Mutating a nanobody against holo-[acyl-carrier-protein] synthase

A surface that mixes charged and oily side chains sets a binder two competing tasks: it has to cover the nonpolar groups without stranding the charged ones away from water. The site studied here, on holo-[acyl-carrier-protein] synthase from Eubacteriales, posed that problem, with arginines and acidic residues lying among hydrophobic ones on helices, a strand and nearby loops. All structures and binding outcomes were computed from modelled interfaces, and none was measured.

Target sequence: MIVGVGTDIVEINRMERICSRQHSLERIFHVQERMLAANDYSKAAGNFAVKEAVVKVFGTGFRQCEPNEIEVGRDSFGKPYVVLHGNAKKQAEQLGIDRIYVSISNTKSVAIGFAVGERKDEIYNDQCRNAED

Starting nanobody: QVQLVESGGGLVQAGGSLRLSCAASRSTSIFSEMGWYRQAPGKQRELVADILSFGLADYADSVKGRFTIARDNAKNTAYLQMNSLKPEDTAVYYCNARAGLFSRNGLWGQGTQVTVSS

Backbone model:
Amino acid sequence: MIVGVGTDIVEINRMERICSRQHSLERIFHVQERMLAANDYSKAAGNFAVKEAVVKVFGTGFRQCEPNEIEVGRDSFGKPYVVLHGNAKKQAEQLGIDRIYVSISNTKSVAIGFAVGERKDEIYNDQCRNAED
Amino acid sequence: QVQLVESGGGLVQAGGSLRLSCAASRSTSIFSEMGWYRQAPGKQRELVADILSFGLADYADSVKGRFTIARDNAKNTAYLQMNSLKPEDTAVYYCNARAGLFSRNGLWGQGTQVTVSS
């Protein structure tokens, strides 16, 4: 079942200021994101908008985790996904969130992030259906 | 409906210190970003300092080393400690707060006057 949704809008030019500073880059972006964030401010803004959307699903903002603990990757089709680390992972576990679905949309000036947190239904119902095979 | 309330402004001699405070007028969600801007007569409003909910702070070059921004997330309050004040720091200081980081939708305080005399 869906346990929360979040969205956020990030202005790309404000992200440029942040990404130009090594300390800020390291506090906001996971190591796997940092090369992209330093070189493509539109994608950096999209990644950060997703991190904000995810903590809105948690309902706490970044009070209990830091943005670099929410890694935003892209699969072979360019579809964004998240990998949770450290306290962000612990918080998702405490909330019973099994999956987080995300989406990114951009204009020339803003990036929009969207996140849906899902609690997996009881495995018993799925195992019963599969066992009948 | 939610307003930002600034306090701590006033008149101070050069070399002196002031501490500004900014709090929401009623209970609300933690702001992702809080900051201070200032506007001197005849000049455009400029960023002084901002701070994110996870503690990342940034400063205008003109105040680095003299001003310190901090926040208390439990009180949803930001503080600007202003040390080694100069006459050039004379301005109306405005608090700004944003629910989302880098979002356009922010609240502004009404401003507090800081006057630094020679």
């Amino acid at each position: 079942m869906i346990v929360g949704v979040g969205t956020d809008i990030v202005e790309i030019n404000r992200m440029e200021r942040i990404c130009s500073r090594q300390h800020s880059l390291e506090r906001i972006f996971h190591v796997q994101e940092r090369m992209l964030a330093a070189n493509d401010y539109s994608k950096a803004a999209g990644n950060f908008a997703v991190k904000e959307a995810v903590v809105k699903v948690f309902g706490t903002g970044f009070r209990q985790c830091e943005p670099n603990e929410i890694e935003v990757g892209r699969d072979s089709f360019g579809k964004p996904y998240v990998v949770l680390h450290g306290n962000a992972k612990k918080q998702a576990e405490q909330l019973g969130i099994d999956r987080i679905y995300v989406s990114i949309s951009n204009t020339k000036s803003v990036a929009i992030g969207f996140a849906v947190g899902e609690r997996k239904d009881e495995i018993y119902n799925d195992q019963c259906r599969n066992a009948e095979d | 409906q939610v307003q930002l309330v600034e306090s701590g402004g006033g008149l101070v001699q050069a070399g002196g210190s002031l501490r500004l405070s900014c709090a929401a007028s009623r209970s609300t969600s933690i702001f992702s970003e809080m900051g201070w801007y200032r506007q001197a007569p005849g000049k455009q409003r400029e960023l002084v300092a901002d701070i994110l909910s996870f503690g990342l702070a940034d400063y205008a070059d003109s105040v680095k080393g003299r001003f310190t921004i901090a926040r208390d997330n439990a009180k949803n309050t930001a503080y600007l400690q202003m040390n080694s004040l100069k006459p050039e720091d004379t301005a109306v200081y405005y608090c700004n707060a944003r629910a989302g980081l880098f979002s356009r939708n922010g609240l502004w305080g009404q401003g507090t006057q800081v006057t630094v005399s020679s």

Residues were numbered sequentially along each chain, without an antibody numbering scheme. Every mutation was in one of the nanobody's binding loops, CDR1, CDR2 or CDR3. Each variant was made from the best design so far, the baseline, and compared with it. The first baseline was the starting nanobody, which the model could not place on the target with confidence.

The first variant combined Ser32 to Asn in CDR1 with Arg98 to Ile and Ser103 to Thr in CDR3, and by the model it was less likely to bind. It gave up a positive charge and added two branched side chains. With no reliable pose before or after, contacts could not explain the result, and the mutations were dropped.

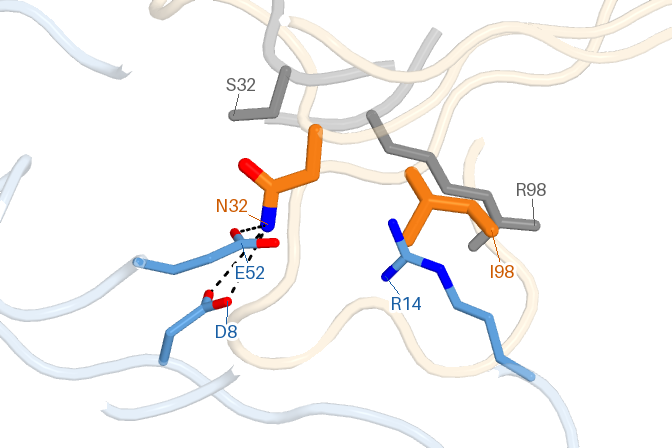
Ser32 to Asn and Arg98 to Ile with target Asp8, Arg14 and Glu52, showing old side chains in gray, new ones in orange and target residues in blue. Dashes in these pictures mark polar contacts in a single prediction; only those that persist from model to model count as bonds in the text.

Phe54 to Tyr in CDR2, together with Leu101 to Tyr in CDR3, also lowered the predicted chance of binding. Both put a hydroxyl on a previously nonpolar position, but the placement remained uncertain and the baseline stood.

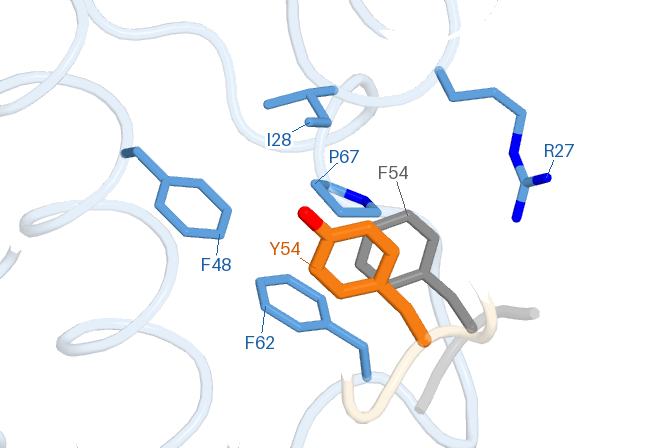
Phe54 to Tyr with target Arg27, Ile28, Phe48, Phe62 and Pro67.

With Phe54 to Arg alone, the model judged binding less likely. An aromatic ring had become a flexible cation, perhaps unwelcome at an arginine-rich site, though no dependable pose supported that inference.

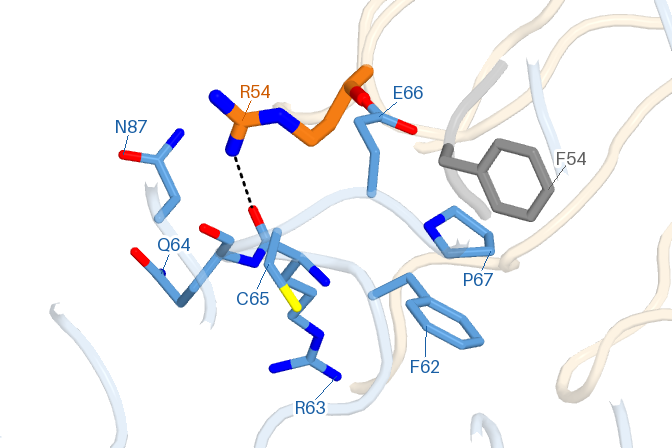
Phe54 to Arg with target Phe62, Arg63, Glu66 and Pro67.

Three CDR3 mutations, Arg98 to Phe, Gly100 to Ser and Leu101 to Gln, gave a variant less likely to bind in the model. They redistributed polar and nonpolar groups along the loop without settling it on the target, and their separate effects could not be read.

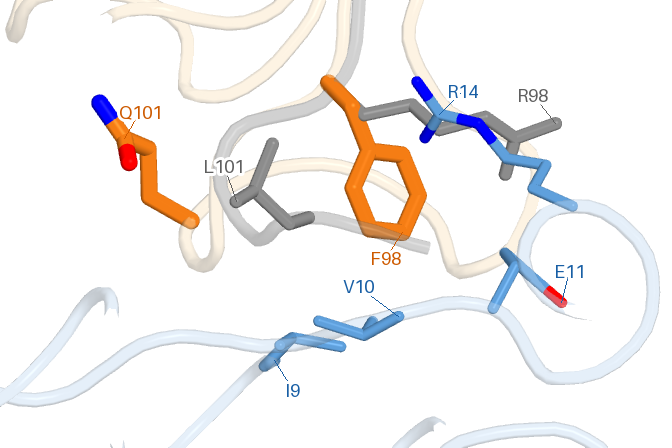
Leu101 to Gln and Arg98 to Phe with target Ile9, Val10, Glu11 and Arg14, the old binder laid onto the new pose.

Ser53 to Ala, in CDR2, made predicted binding less likely. Only a hydroxyl was removed, and no trustworthy contacts showed what it had been doing, so the serine stayed.

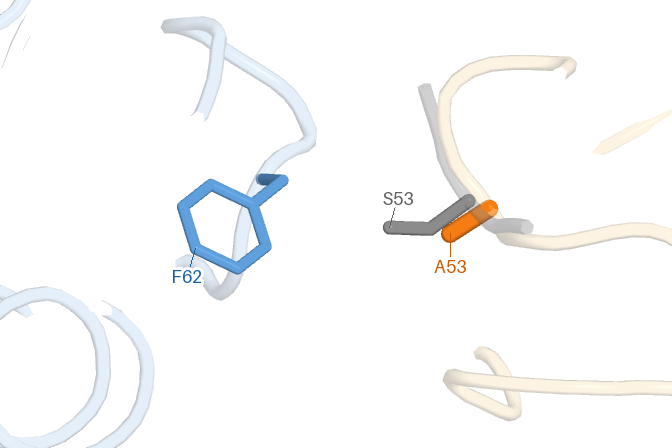
Ser53 to Ala with target Phe62.

Pairing Glu33 to Gln in CDR1 with Leu101 to Lys reduced the modelled likelihood of binding. Both mutations made the nanobody more positive, and its position on the target was still unresolved.

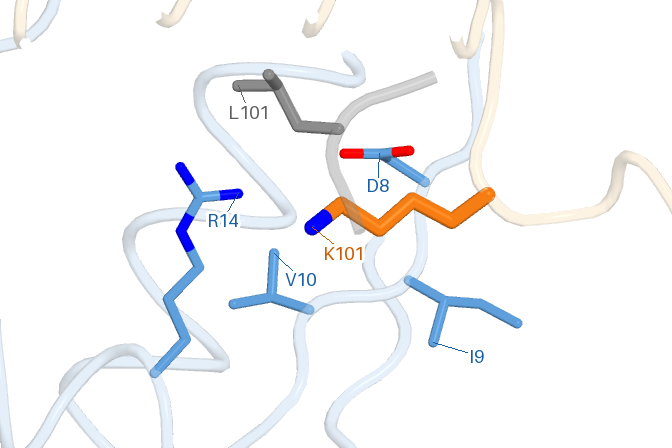
Leu101 to Lys with target Asp8, Ile9, Val10 and Arg14, the old binder laid onto the new pose.

The next variant carried Phe54 to Leu, Gly100 to Met and Phe102 to Leu, and the model rated it less likely to bind. It traded aromatic rings for aliphatic chains and added bulk to CDR3, again without a credible pose to interpret.

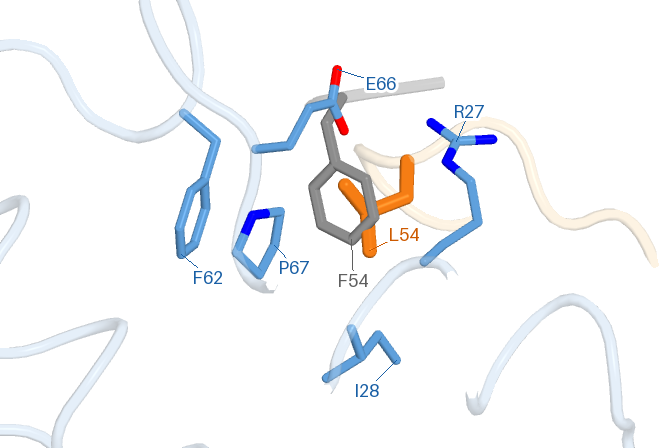
Phe54 to Leu with target Arg27, Ile28, Phe62, Glu66 and Pro67.

Glu33 to Gln by itself was less likely to bind, by the model. Glutamine keeps nearly the same shape while losing the charge, which suggested that the acid mattered, although no partner could yet be assigned.

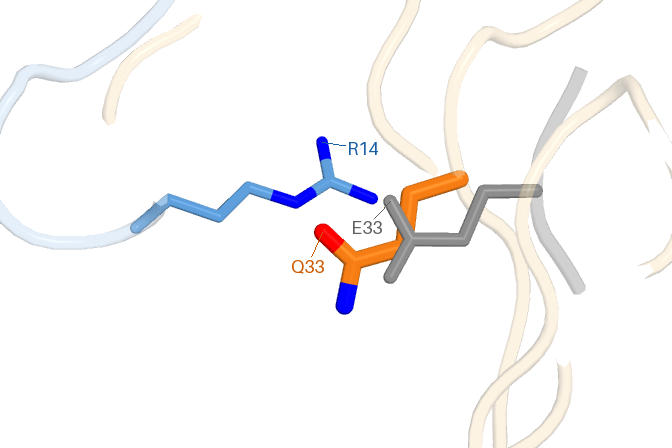
Glu33 to Gln with target Arg14.

Tested alone, Phe54 to Tyr left the nanobody less likely to bind in the prediction. The added hydroxyl was thus unfavorable even without a second mutation, for reasons the uncertain pose could not reveal. The starting sequence remained the baseline.

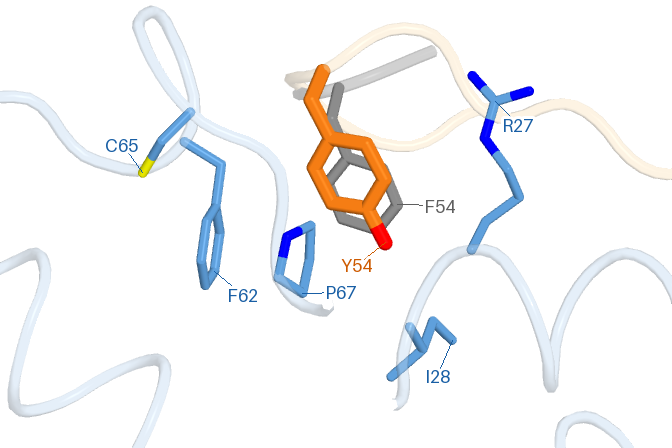
Phe54 to Tyr with target Arg27, Ile28, Phe62, Cys65 and Pro67.

Gly100 to Ser alone made the nanobody more likely to bind, according to the model. A confident pose appeared, with the serine just grazing the target strand at Asp8 and Ile9. Such light contact explained little, but serine allows fewer backbone conformations than glycine and may have steadied CDR3. Its earlier companions at positions 98 and 101 had apparently masked the benefit. This variant became the baseline.

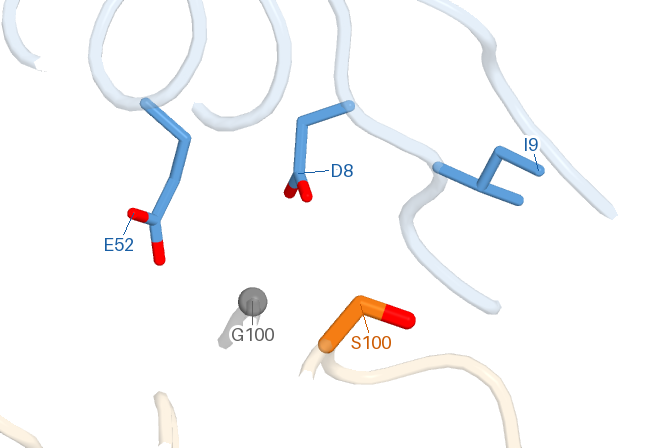
Gly100 to Ser with target Asp8, Ile9 and Glu52.

Ala57 to Ile in CDR2, with Leu101 to Pro and Arg104 to Pro in CDR3, made binding far more likely in the model. The pose shifted. Leu101 had packed against target Val10, Arg14, Ile18 and Phe48 and formed a backbone hydrogen bond with Glu11, whereas Pro101 rested only on Phe48. The neighboring binder residue, Phe102, now occupied that hydrophobic patch and made the backbone bond. Pro104 lay against target Ile9 and Glu11, where the arginine had held no steady contact, and position 57 had no lasting contact in either form.

Elsewhere, binder Leu56 gained packing on target Arg27 and Ile28, and binder Asp58 formed a salt bridge with Arg17. In exchange, binder Ile30, Phe54 and Asp58 lost their packing on target Arg63, Phe48 and Arg21, respectively. The prolines may have stiffened CDR3 in a better-fitting shape, but no mutation was isolated. All three were carried forward.

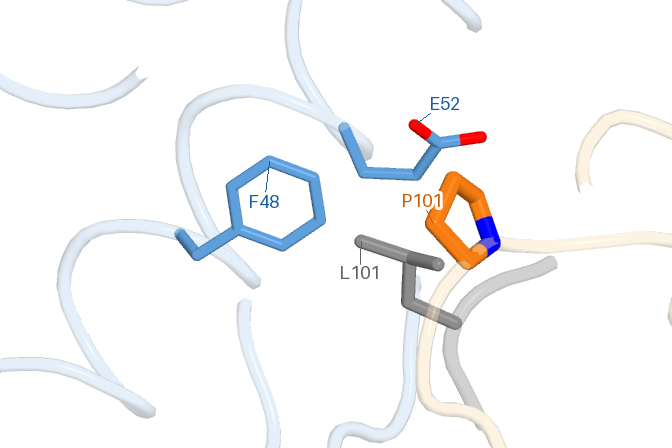
Leu101 to Pro with target Phe48 and Glu52, the old binder laid onto the new pose.

Phe102 to Leu lowered the computed likelihood of binding. The phenylalanine had packed on target Arg14, Met15, Ile18, Ile28 and Phe48. Leucine kept the backbone bond to Glu11 and picked up Val10, but no longer reached Met15 or Ile28, while binder Phe54 regained contact with Phe48. The smaller side chain probably filled the patch less completely, and Phe102 was retained.

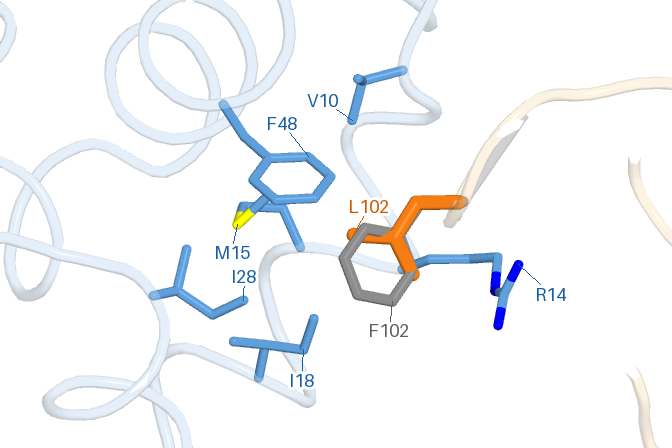
Phe102 to Leu with target Val10, Arg14, Met15, Ile18, Ile28 and Phe48.

Gly55 to Gln in CDR2, Ser100 to Glu and Ser103 to Tyr produced a variant far less likely to bind, by the model. No reliable pose survived. In the baseline, Ser100 had hydrogen bonded to target Asp8 and Lys56, while Gly55 brushed Arg27 and Ser103 brushed Ile9 and Glu11. Glutamate could have been repelled by Asp8, but all three replacements were larger, so crowding was also plausible.

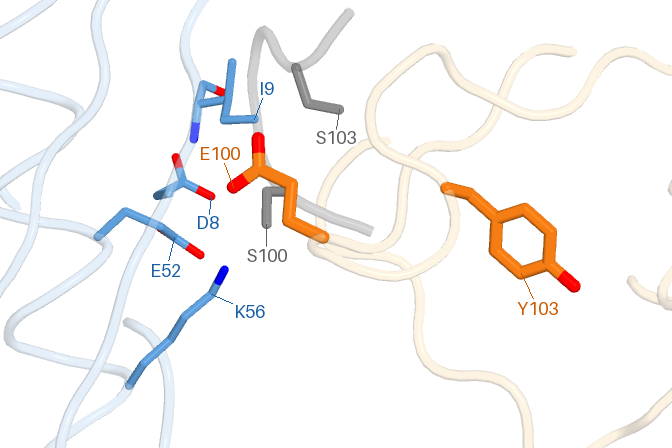
Ser100 to Glu and Ser103 to Tyr with target Asp8, Ile9, Glu52 and Lys56, the variant laid onto the earlier design's pose.

After Phe54 to Trp, Tyr59 to His and Ser100 to Leu, predicted binding was much less likely. The model again lost the placement. Phe54 had packed on target Ile28, Phe62 and Pro67 and made a backbone hydrogen bond to Arg27, and Tyr59 had made one to Arg17. Tryptophan may have been too bulky, and leucine could not replace the serine's hydroxyl, but the blame could not be divided. The baseline was unchanged.

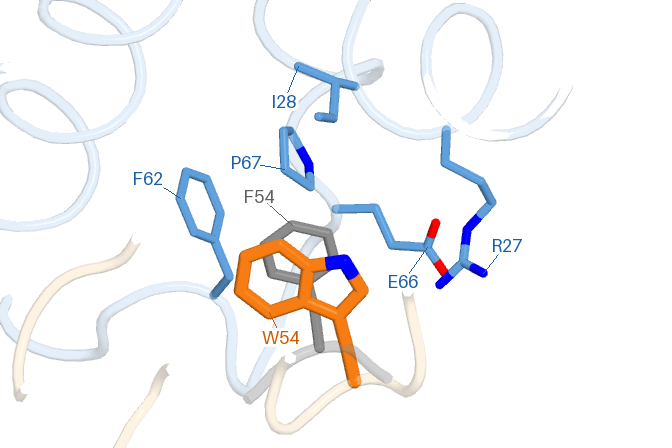
Phe54 to Trp with target Arg27, Ile28, Phe62, Glu66 and Pro67.

Glu33 to Ile with Pro101 to Leu sharply reduced the modelled chance of binding. Glu33 had formed a salt bridge with target Arg14, Pro101 had sat against Phe48, and the variant had no dependable pose. Losing the acid was a reasonable suspect, given the earlier glutamine result, though releasing the proline's constraint could also have contributed. Neither mutation was kept.

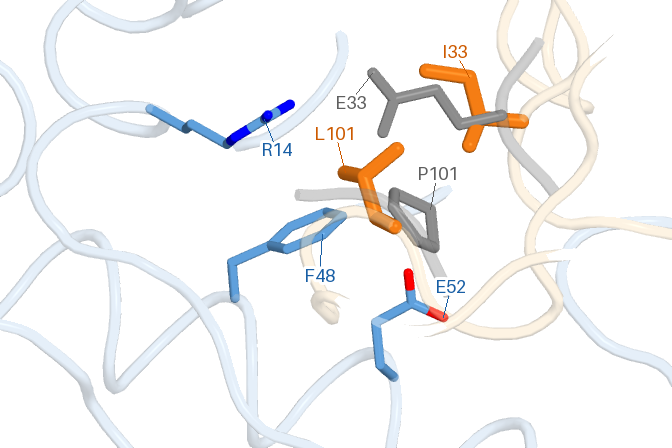
Pro101 to Leu and Glu33 to Ile with target Arg14, Phe48 and Glu52.

Two CDR1 mutations, Ser29 to Leu and Ser32 to Gly, were together more likely to bind in the model. Neither position touched the target consistently before or after, so contacts did not account for the gain. An indirect effect on loop shape was possible. The pair entered the baseline.

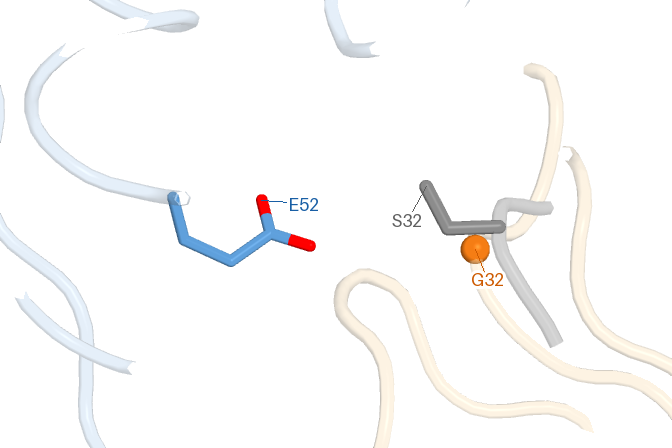
Ser32 to Gly with target Glu52.

The model found Leu56 to Met with Phe102 to Arg far less likely to bind. Leu56 had packed on target Ser24, Arg27 and Ile28, and Phe102 had filled the hydrophobic patch, now including Val10. The variant could not be placed confidently. Burying a positive charge beside target Arg14 seemed the likelier cause, although the methionine was not tested separately. Both were discarded.

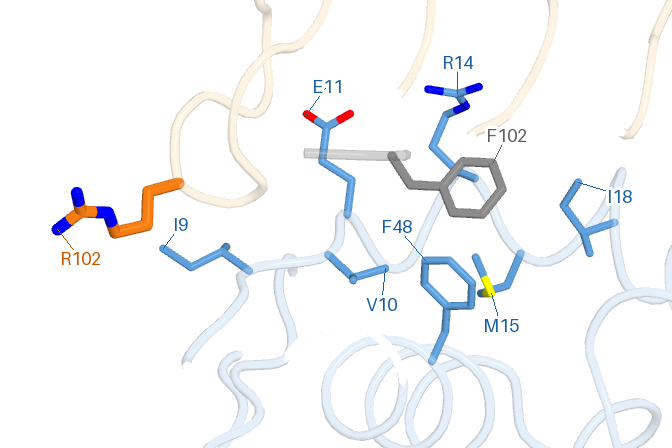
Phe102 to Arg with target Ile9, Val10, Glu11, Arg14, Met15, Ile18 and Phe48, the variant laid onto the earlier design's pose.

Ile57 to Lys, Asp58 to Gly and Ser103 to Phe left the nanobody much less likely to bind, by the model. Asp58 had packed on target Arg17 and formed salt bridges with Arg17 and Arg21, whereas Gly58 and Lys57 only skimmed Arg21. Binder Tyr59 lost its backbone bond to Arg17, and Pro104 lost its packing on Glu11. Phe103 gained packing on target Ile9, and Phe54 on Phe48, but these did not compensate. Removing an acid and adding a base beside the arginines probably drove the loss, though neither change was isolated.

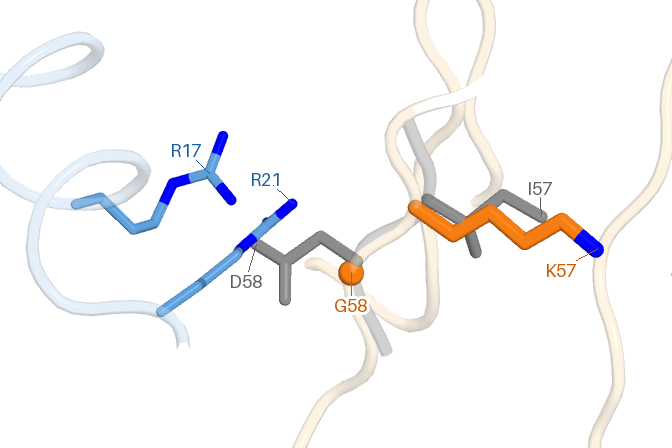
Asp58 to Gly and Ile57 to Lys with target Arg17 and Arg21.

The best design was therefore the baseline carrying Ser29 to Leu, Ser32 to Gly, Ala57 to Ile, Gly100 to Ser, Leu101 to Pro and Arg104 to Pro. It had a confident predicted interface and was, by the model, far more likely to bind than the start.

Final nanobody: QVQLVESGGGLVQAGGSLRLSCAASRSTLIFGEMGWYRQAPGKQRELVADILSFGLIDYADSVKGRFTIARDNAKNTAYLQMNSLKPEDTAVYYCNARASPFSPNGLWGQGTQVTVSS

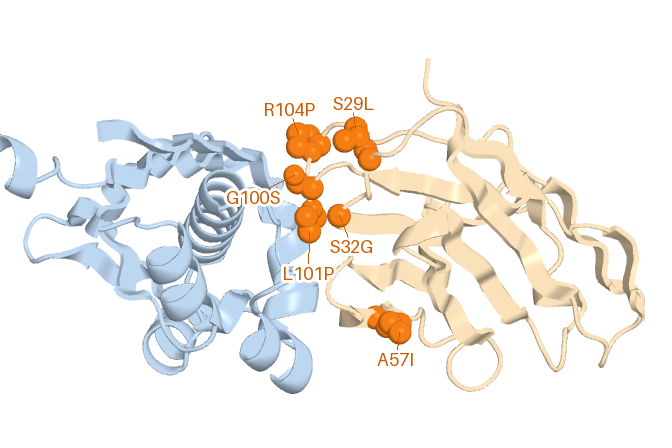
The final complex, with the target in pale blue, the binder in pale orange and side chains that differ from the start as orange spheres.

The predictions favored a hydrophobic center with acidic partners for the surrounding arginines. Binder Phe102 supplied a large aromatic ring for target Val10, Arg14, Met15, Ile18, Ile28 and Phe48, along with a backbone bond to Glu11. Binder Phe54 covered target Ile28, Phe62 and Pro67, and Leu56 extended the packing to Ser24 and Arg27. Binder Glu33 and Asp50 paired with target Arg14, while Asp58 paired with Arg17 and Arg21, supported by Tyr59's backbone bond to Arg17. Binder Arg98 bridged to target Glu11 despite lying near the like charge of Arg14.

In CDR3, the model preferred a small hydrogen-bonding serine at 100, facing target Asp8, and a loop with prolines at 101 and 104, resting on target Phe48 and Glu52 and on Ile9 and Glu11, respectively. It disfavored shrinking Phe102, making Phe54 more polar and neutralizing Glu33. On the weaker evidence of combined mutations, it also argued against removing Asp58, placing bulky residues at 100 or putting positive charge at 57 or 102.